User: The target is the Peptidase M48 domain-containing protein from Burkholderiaceae: MKRYVARCTPWGTIQTGAFFTRLTDEEKSAVLAHEQGHLRNGDPLRRLWWVLSLQILFRPTWVFEQCRRQEFAADAHAVALGHGVGLRRFLLRFPQTSSPIYPNARQRLEALDG

The starting design is a 72-residue minibinder: DPDPDDLTSDEDMAAVYELILEIRRNGPSPRTIARLIRYGIHAIVFPPTDEEPPPNAEEVQRRMAEAYRAIQ

Here is the predicted structure of the unmutated complex.
């Protein structure tokens, strides 16, 4: 089983990895709500289009910034559904390194407070 | 070529950056475009949340930072 928590797919599913089983029920609900936010906003299909149309080649910085904005929006979706406490607890337990397309746990926690 | 499924998302992303630079330097080819699409799908379409870092995480981060600066 692959070592990650969760991800979503362009065909509308949420996949969970080995680390998902280590979460409390409250954290699981928050992570699933975050992934559902991606699906509700059509993020996997938009990202697939950006790859297949070669936007990732011609406008890589723009594509990566859009991906970061999509991550913050998925967090906001989870909070709007009432999963803010679970999401905060998850982020406090599982900090991660920031990347061009992933804000780290500190950046996500700060956005929740703002 | 490494299988994208065997790489972390950071490693897939480093490959994407390096392929963008390769294509800019040498022009596109069917092989480099196909690789960009394959690694790009795993890097941004299917990136998992809170993935275990690779064993050489510092080197991967260095590769990404250098390539990112070159893309700018």
């Amino acid at each position: 089983m692959k070592r990650y928590v969760a991800r979503c797919t362009p065909w509308g599913t949420i996949q969970t990895g080995a680390f998902f089983t280590r979460l409390t029920d409250e954290e699981k609900s928050a992570v699933l709500a975050h992934e559902q936010g991606h699906l509700r906003n059509g993020d996997p299909l938009r990202r697939l289009w950006w790859v297949l149309s070669l936007q990732i080649l011609f406008r890589p910085t723009w594509v990566f910034e859009q991906c970061r904005r999509q991550e913050f929006a998925a967090d906001a979706h989870a909070v709007a559904l009432g999963h803010g406490v679970g999401l905060r607890r998850f982020l406090l337990r599982f900090p991660q390194t920031s990347s061009p397309i992933y804000p780290n746990a500190r950046q996500r926690l700060e956005a929740l407070d703002g | 070529d490494p299988d994208p499924d065997d790489l972390t998302s950071d490693e897939d992303m480093a490959a994407v950056y390096e392929l963008i630079l390769e294509i800019r330097r040498n022009g596109p080819s069917p092989r480099t475009i196909a690789r960009l699409i394959r690694y790009g799908i795993h890097a941004i379409v299917f990136p998992p949340t809170d993935e275990e870092p690779p064993p050489n995480a510092e080197e991967v981060q260095r590769r990404m930072a250098e390539a990112y600066r070159a893309i700018q």

All structures and binding changes here are computed, not measured in the lab.

Give me a call on the binder mutation T49→F: keep, cut, or indifferent?

Reply: Indifferent; predicted binding is flat, so the start remains the baseline. In the binder's loop, T49 hydrogen-bonds to the backbone of target V5 and A6. Phenylalanine moves the backbone pairing to target R3 and nestles among residues including F19, F90 and F94. Binder F46 loses target W11, so gains and losses may cancel.

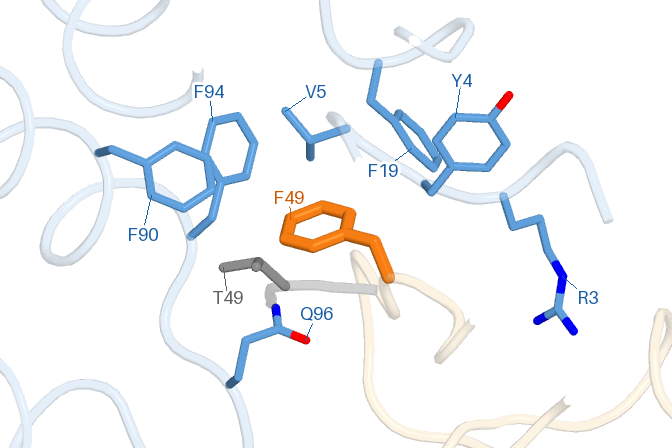
T49→F (old side chain gray, new orange) with target R3, Y4, V5, F19, F90, F94 and Q96 (blue), the old binder overlaid on the new pose. Here and below, any dashes link polar atoms that lie close in one sampled model; the text follows the consensus of the predictions, so the two can differ.

User: Is the A43→Y variant predicted to bind less well than the baseline?

Reply: Yes, weaker binding is predicted. Either side chain at this helix 2 position only grazes target I101. The ring adds little, while binder V16, I41 and I44 lose hydrophobic contacts, which may outweigh a new salt bridge from binder D10 to target R3.

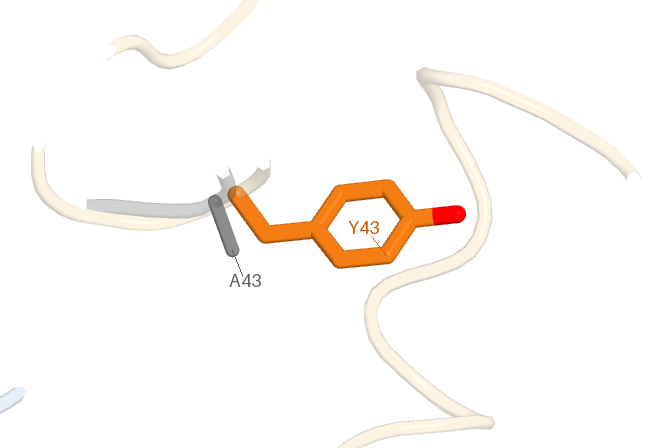
A43→Y, with no target residue close enough to draw.

User: Does the binder bind the target better with I44→T?

Reply: No, it is predicted to bind far worse. On helix 2, I44 rests against target R47, V51, C67 and I101. Threonine keeps only the packing and backbone hydrogen bond with R47, and the pose shifts. It is probably too small and polar for this largely hydrophobic patch.

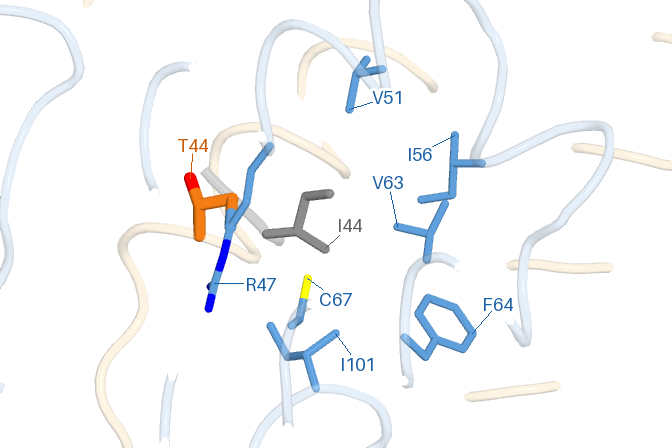
I44→T among target residues including R47, V51, C67 and I101.

User: State how D50→G alters the interaction with the target.

Reply: The predicted interaction is greatly enhanced, and this variant becomes the baseline. The loop aspartate lies against target V5 and F90, whereas glycine only skims that area. Binder D10, T49 and E51 gain contacts with target T97, A6 and Y4, respectively, though some helix packing is lost. Glycine may spare a charge from nonpolar surroundings, or let the loop settle more comfortably.

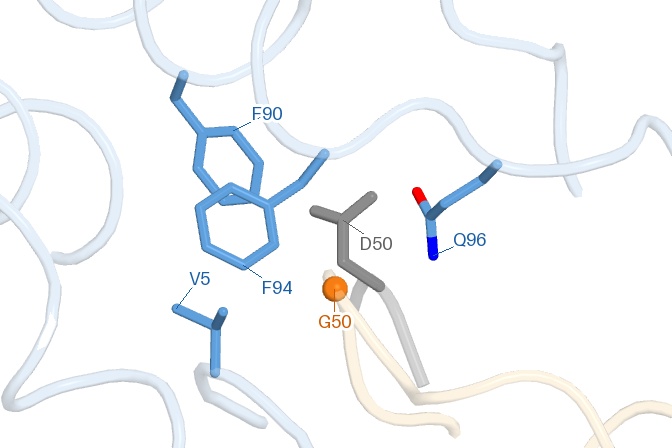
D50→G near target V5, F90, F94 and Q96.

User: For binding, is I37→W an upgrade or a downgrade?

Reply: A large predicted downgrade. I37 on helix 2 sits against target V51 and L54. With tryptophan, the binder cannot be placed reliably, so its contacts are unknown. The ring may simply be too bulky.

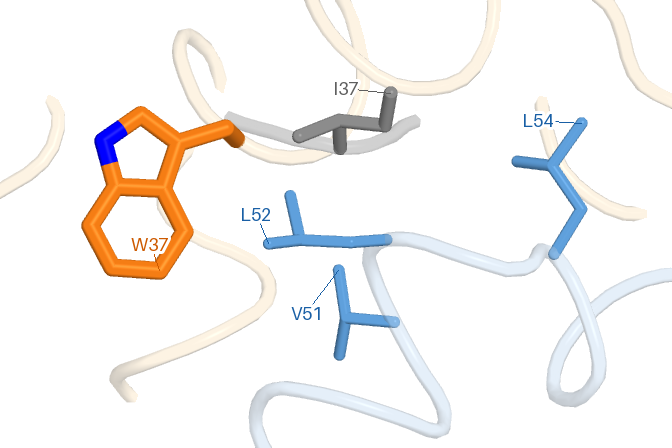
I37→W overlaid on the baseline pose, with target V51, L52 and L54.

User: Your call on P48→G: keep, cut, or indifferent?

Reply: Cut; modelled binding worsens. This loop proline touches target Y4 and R7 and makes a backbone hydrogen bond to Y102. Glycine retains only glancing contact, and binder T49 loses its backbone pairing with target A6. Proline likely supplies both packing surface and useful stiffness.

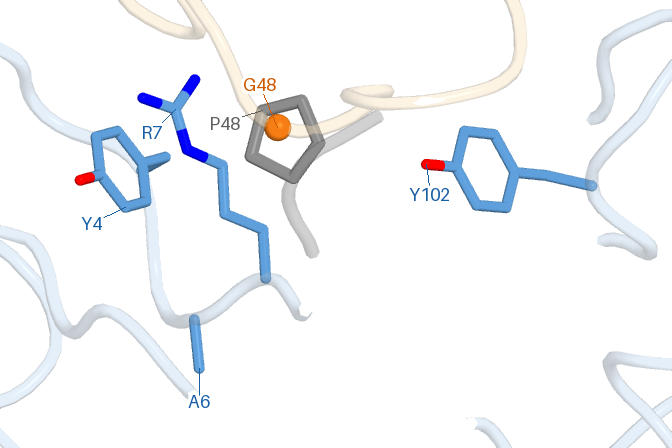
P48→G beside target Y4, A6, R7 and Y102.

User: With binder G50 in place, is A43→Y expected to weaken binding?

Reply: Yes, weaker binding is again expected. This time tyrosine does reach target I101, while binder T49 trades packing against target A6 for contacts with E35 and F90. The contacts do not clearly explain the decline, but alanine fares better in both backgrounds.

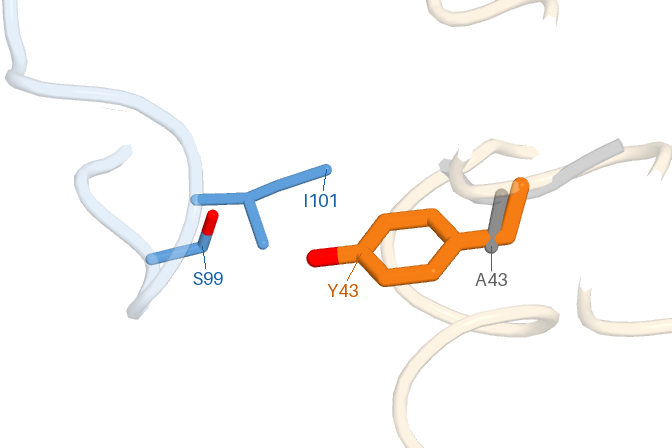
A43→Y near target S99 and I101.

User: Is predicted binding better with E58→A?

Reply: No, it is predicted to be about the same. Neither residue at this helix 3 position holds a lasting contact with the target, which probably makes the charge unimportant to the interface.

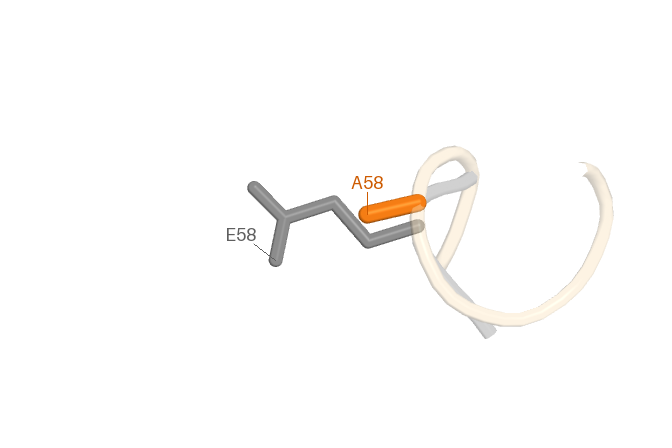
E58→A, with no target residue near enough to show.

User: State how D5→E alters the interaction.

Reply: It leaves the computed interaction essentially unaltered. D5, in the binder's opening loop, has no consistent partner in the baseline. Glutamate keeps the charge and makes a backbone hydrogen bond to target K2, apparently of little value.

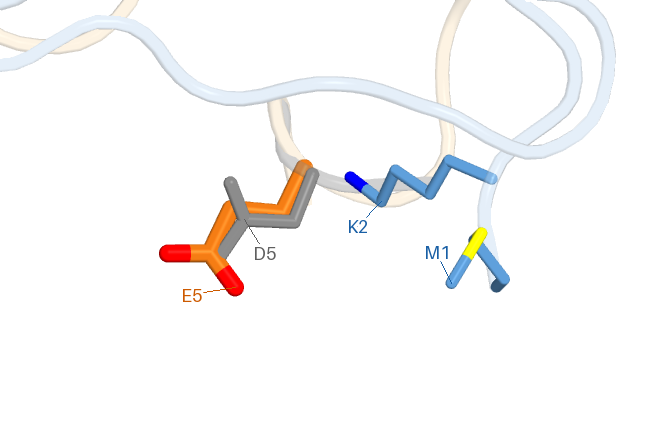
D5→E beside target M1 and K2.

User: Is Y17→L an upgrade or a downgrade?

Reply: A predicted upgrade, and it joins G50 in the baseline. On helix 1, tyrosine touches target F64 and P100; leucine keeps only F64. Binder M13 now covers target P100, binder P47 meets target I101, and binder Q61 hydrogen-bonds to target S98. The smaller hydrophobic side chain may let the binder fit better against that target loop.

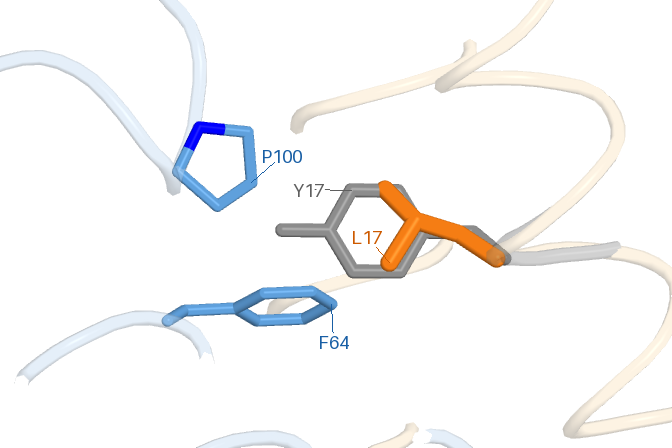
Y17→L with target F64 and P100.

User: Keep, cut, or indifferent on T49→E?

Reply: Indifferent; predicted binding is flat. Glutamate preserves the loop's backbone pairing with target V5 and A6, adding a hydrogen bond to H34 and a salt bridge with R108. It also approaches target E35 and E71, whose negative charges may offset those gains. The baseline keeps T49.

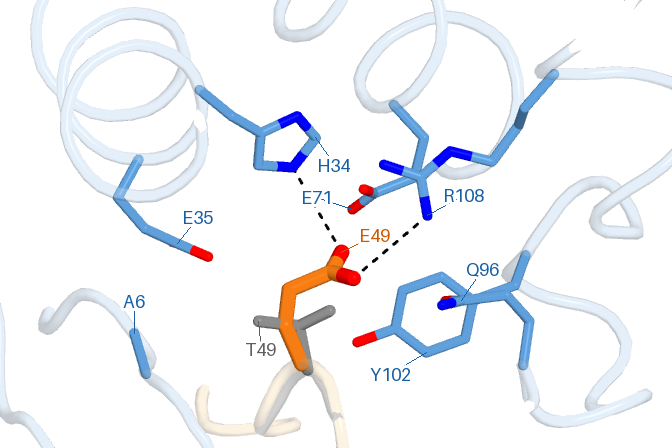
T49→E among target residues including H34, E35, E71 and R108.

User: Is weaker binding expected from Y68→E?

Reply: No, comparable binding is expected. Y68 on helix 3 leans on target F64 and P100, and glutamate retains only P100. The ring may be dispensable because binder M13 and L17 also cover target F64.

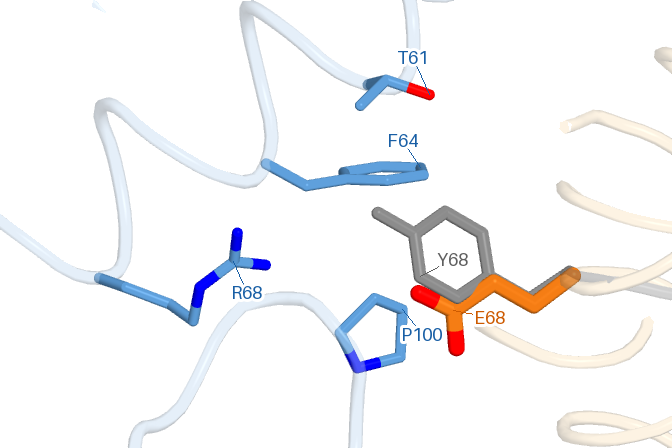
Y68→E near target T61, F64, R68 and P100.

User: Is the binder predicted to bind better with G40→S?

Reply: No, about the same in the prediction. G40 on helix 2 hardly reaches target V51 and I56. Serine makes fuller contact with V51, but binder I20 loses target L57 and binder I44 loses target I56, plausibly an even trade.

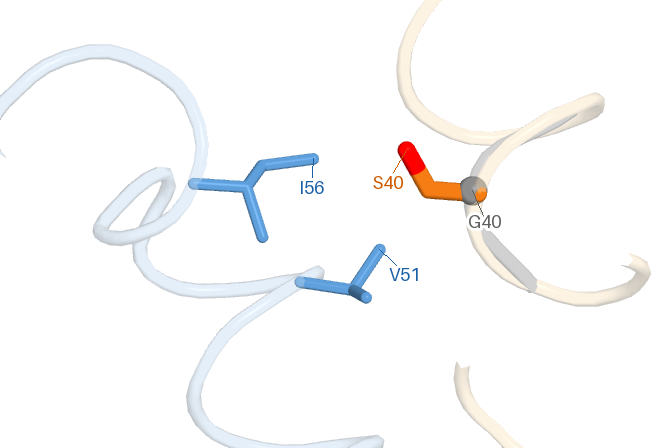
G40→S beside target V51 and I56.

User: State what Q61→R does to the interaction.

Reply: Its modelled strength is essentially unchanged. Arginine on helix 3 still touches target S98 but gives up glutamine's hydrogen bond to that backbone. New packing of binder L17 and M64 against target P100 and S98, respectively, may compensate.

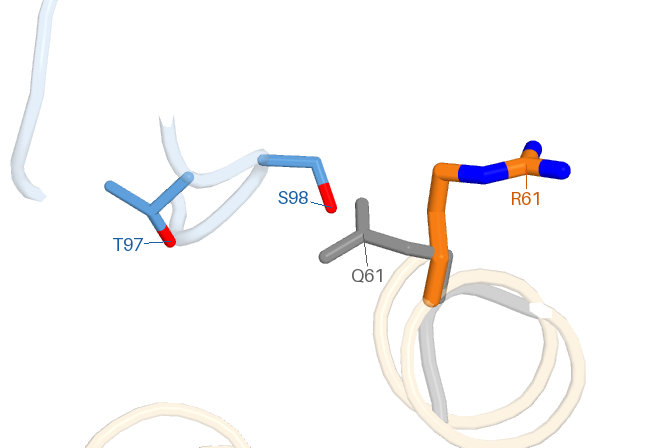
Q61→R with target T97 and S98.

User: Is the I37→R variant an upgrade or a downgrade?

Reply: A steep predicted downgrade, with no trustworthy pose to inspect. Arginine puts a long, charged side chain where isoleucine meets target V51 and L54. Together with the tryptophan result, this suggests the site needs something both compact and nonpolar.

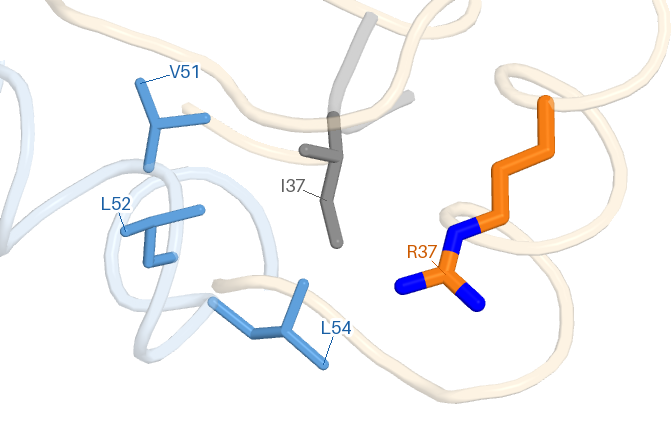
I37→R overlaid on the baseline pose, with target V51, L52 and L54.

User: Give me a call on V45→R: keep, cut, or indifferent?

Reply: Cut; predicted binding worsens. V45 on helix 2 fits against target P10, R47, L48 and V51, and arginine holds only P10. The lost packing is a likely cause, and a positive charge near target R47 may add to the cost despite new contacts elsewhere.

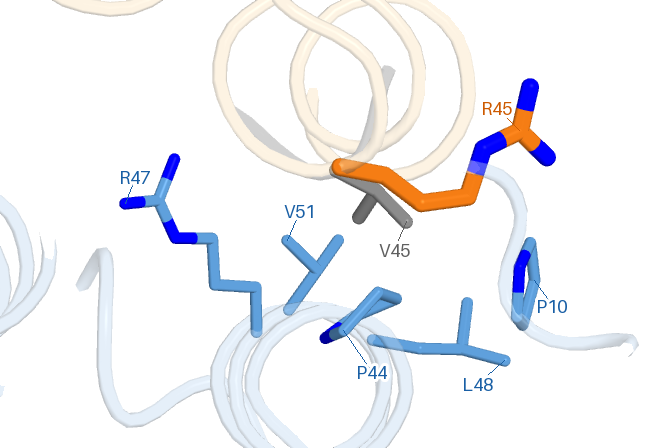
V45→R among target P10, P44, R47, L48 and V51.

User: Is the I33→V variant expected to bind less well than the baseline?

Reply: No, similar binding is expected. Both branched, nonpolar side chains reach target L54 from helix 2, so isoleucine's extra carbon seems unnecessary.

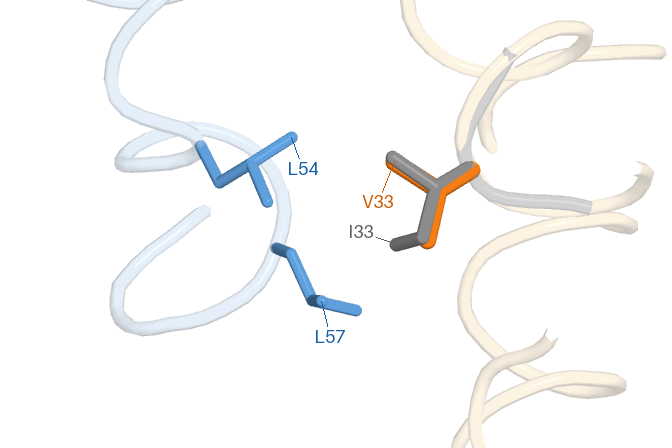
I33→V near target L54 and L57.

User: Does L36→G improve predicted binding?

Reply: No, computed binding is about the same. L36 on helix 2 lies against target I56 and L57, while glycine merely brushes L57. Binder V16, I20 and I23 pick up target I56, P60 and F58, respectively, although binder I71 loses P60. Helix 1 may be making up for the missing side chain.

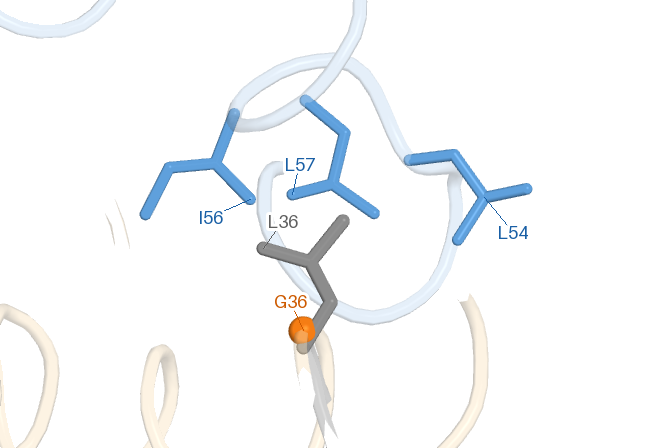
L36→G beside target L54, I56 and L57.

User: State how Q61→A alters the interaction.

Reply: It leaves predicted binding much as it is. Alanine loses the hydrogen bond and most of the contact with target S98. Since arginine is tolerated too, that bond probably contributes little.

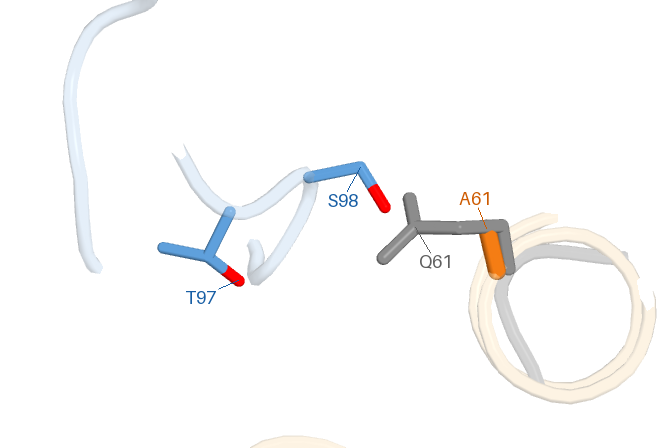
Q61→A with target T97 and S98.

User: Which design ranks best overall, and what does this target want from a binder?

Reply: The best is Y17→L/D50→G, predicted to bind far better than the start, with a confidently modelled interface: DPDPDDLTSDEDMAAVLELILEIRRNGPSPRTIARLIRYGIHAIVFPPTGEEPPPNAEEVQRRMAEAYRAIQ

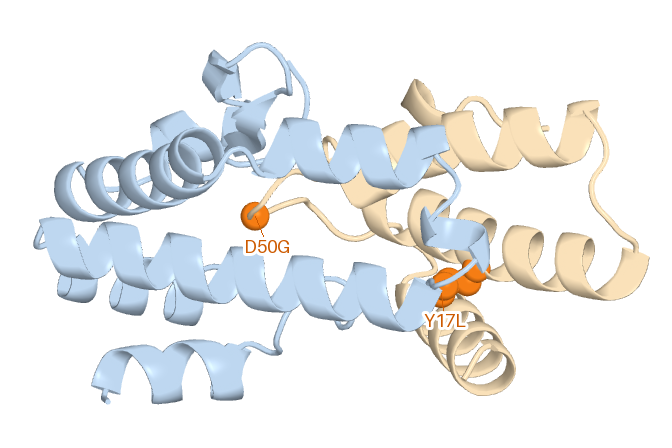
The final complex, with the target pale blue, the binder pale orange and the mutated positions as orange spheres.

The predictions favor compact hydrophobic side chains on binder helix 2, where I37, I44 and V45 cover the target surface around R47, L48, V51 and L54. In the following binder loop, they favor proline at 48 and glycine over aspartate at 50, flanking the backbone pairing with target V5 and A6. On helix 1, they prefer leucine to tyrosine at 17, facing target F64. Binder F46 also lies against target R7, T9, P10 and W11, though no variant tests it.

Binder positions 5, 33, 36, 40, 49, 58, 61 and 68 tolerate the individual mutations tried, and added contacts there bring no clear predicted gain. The predictions argue against tryptophan or arginine at 37, tyrosine at 43, threonine at 44, arginine at 45 and glycine at 48.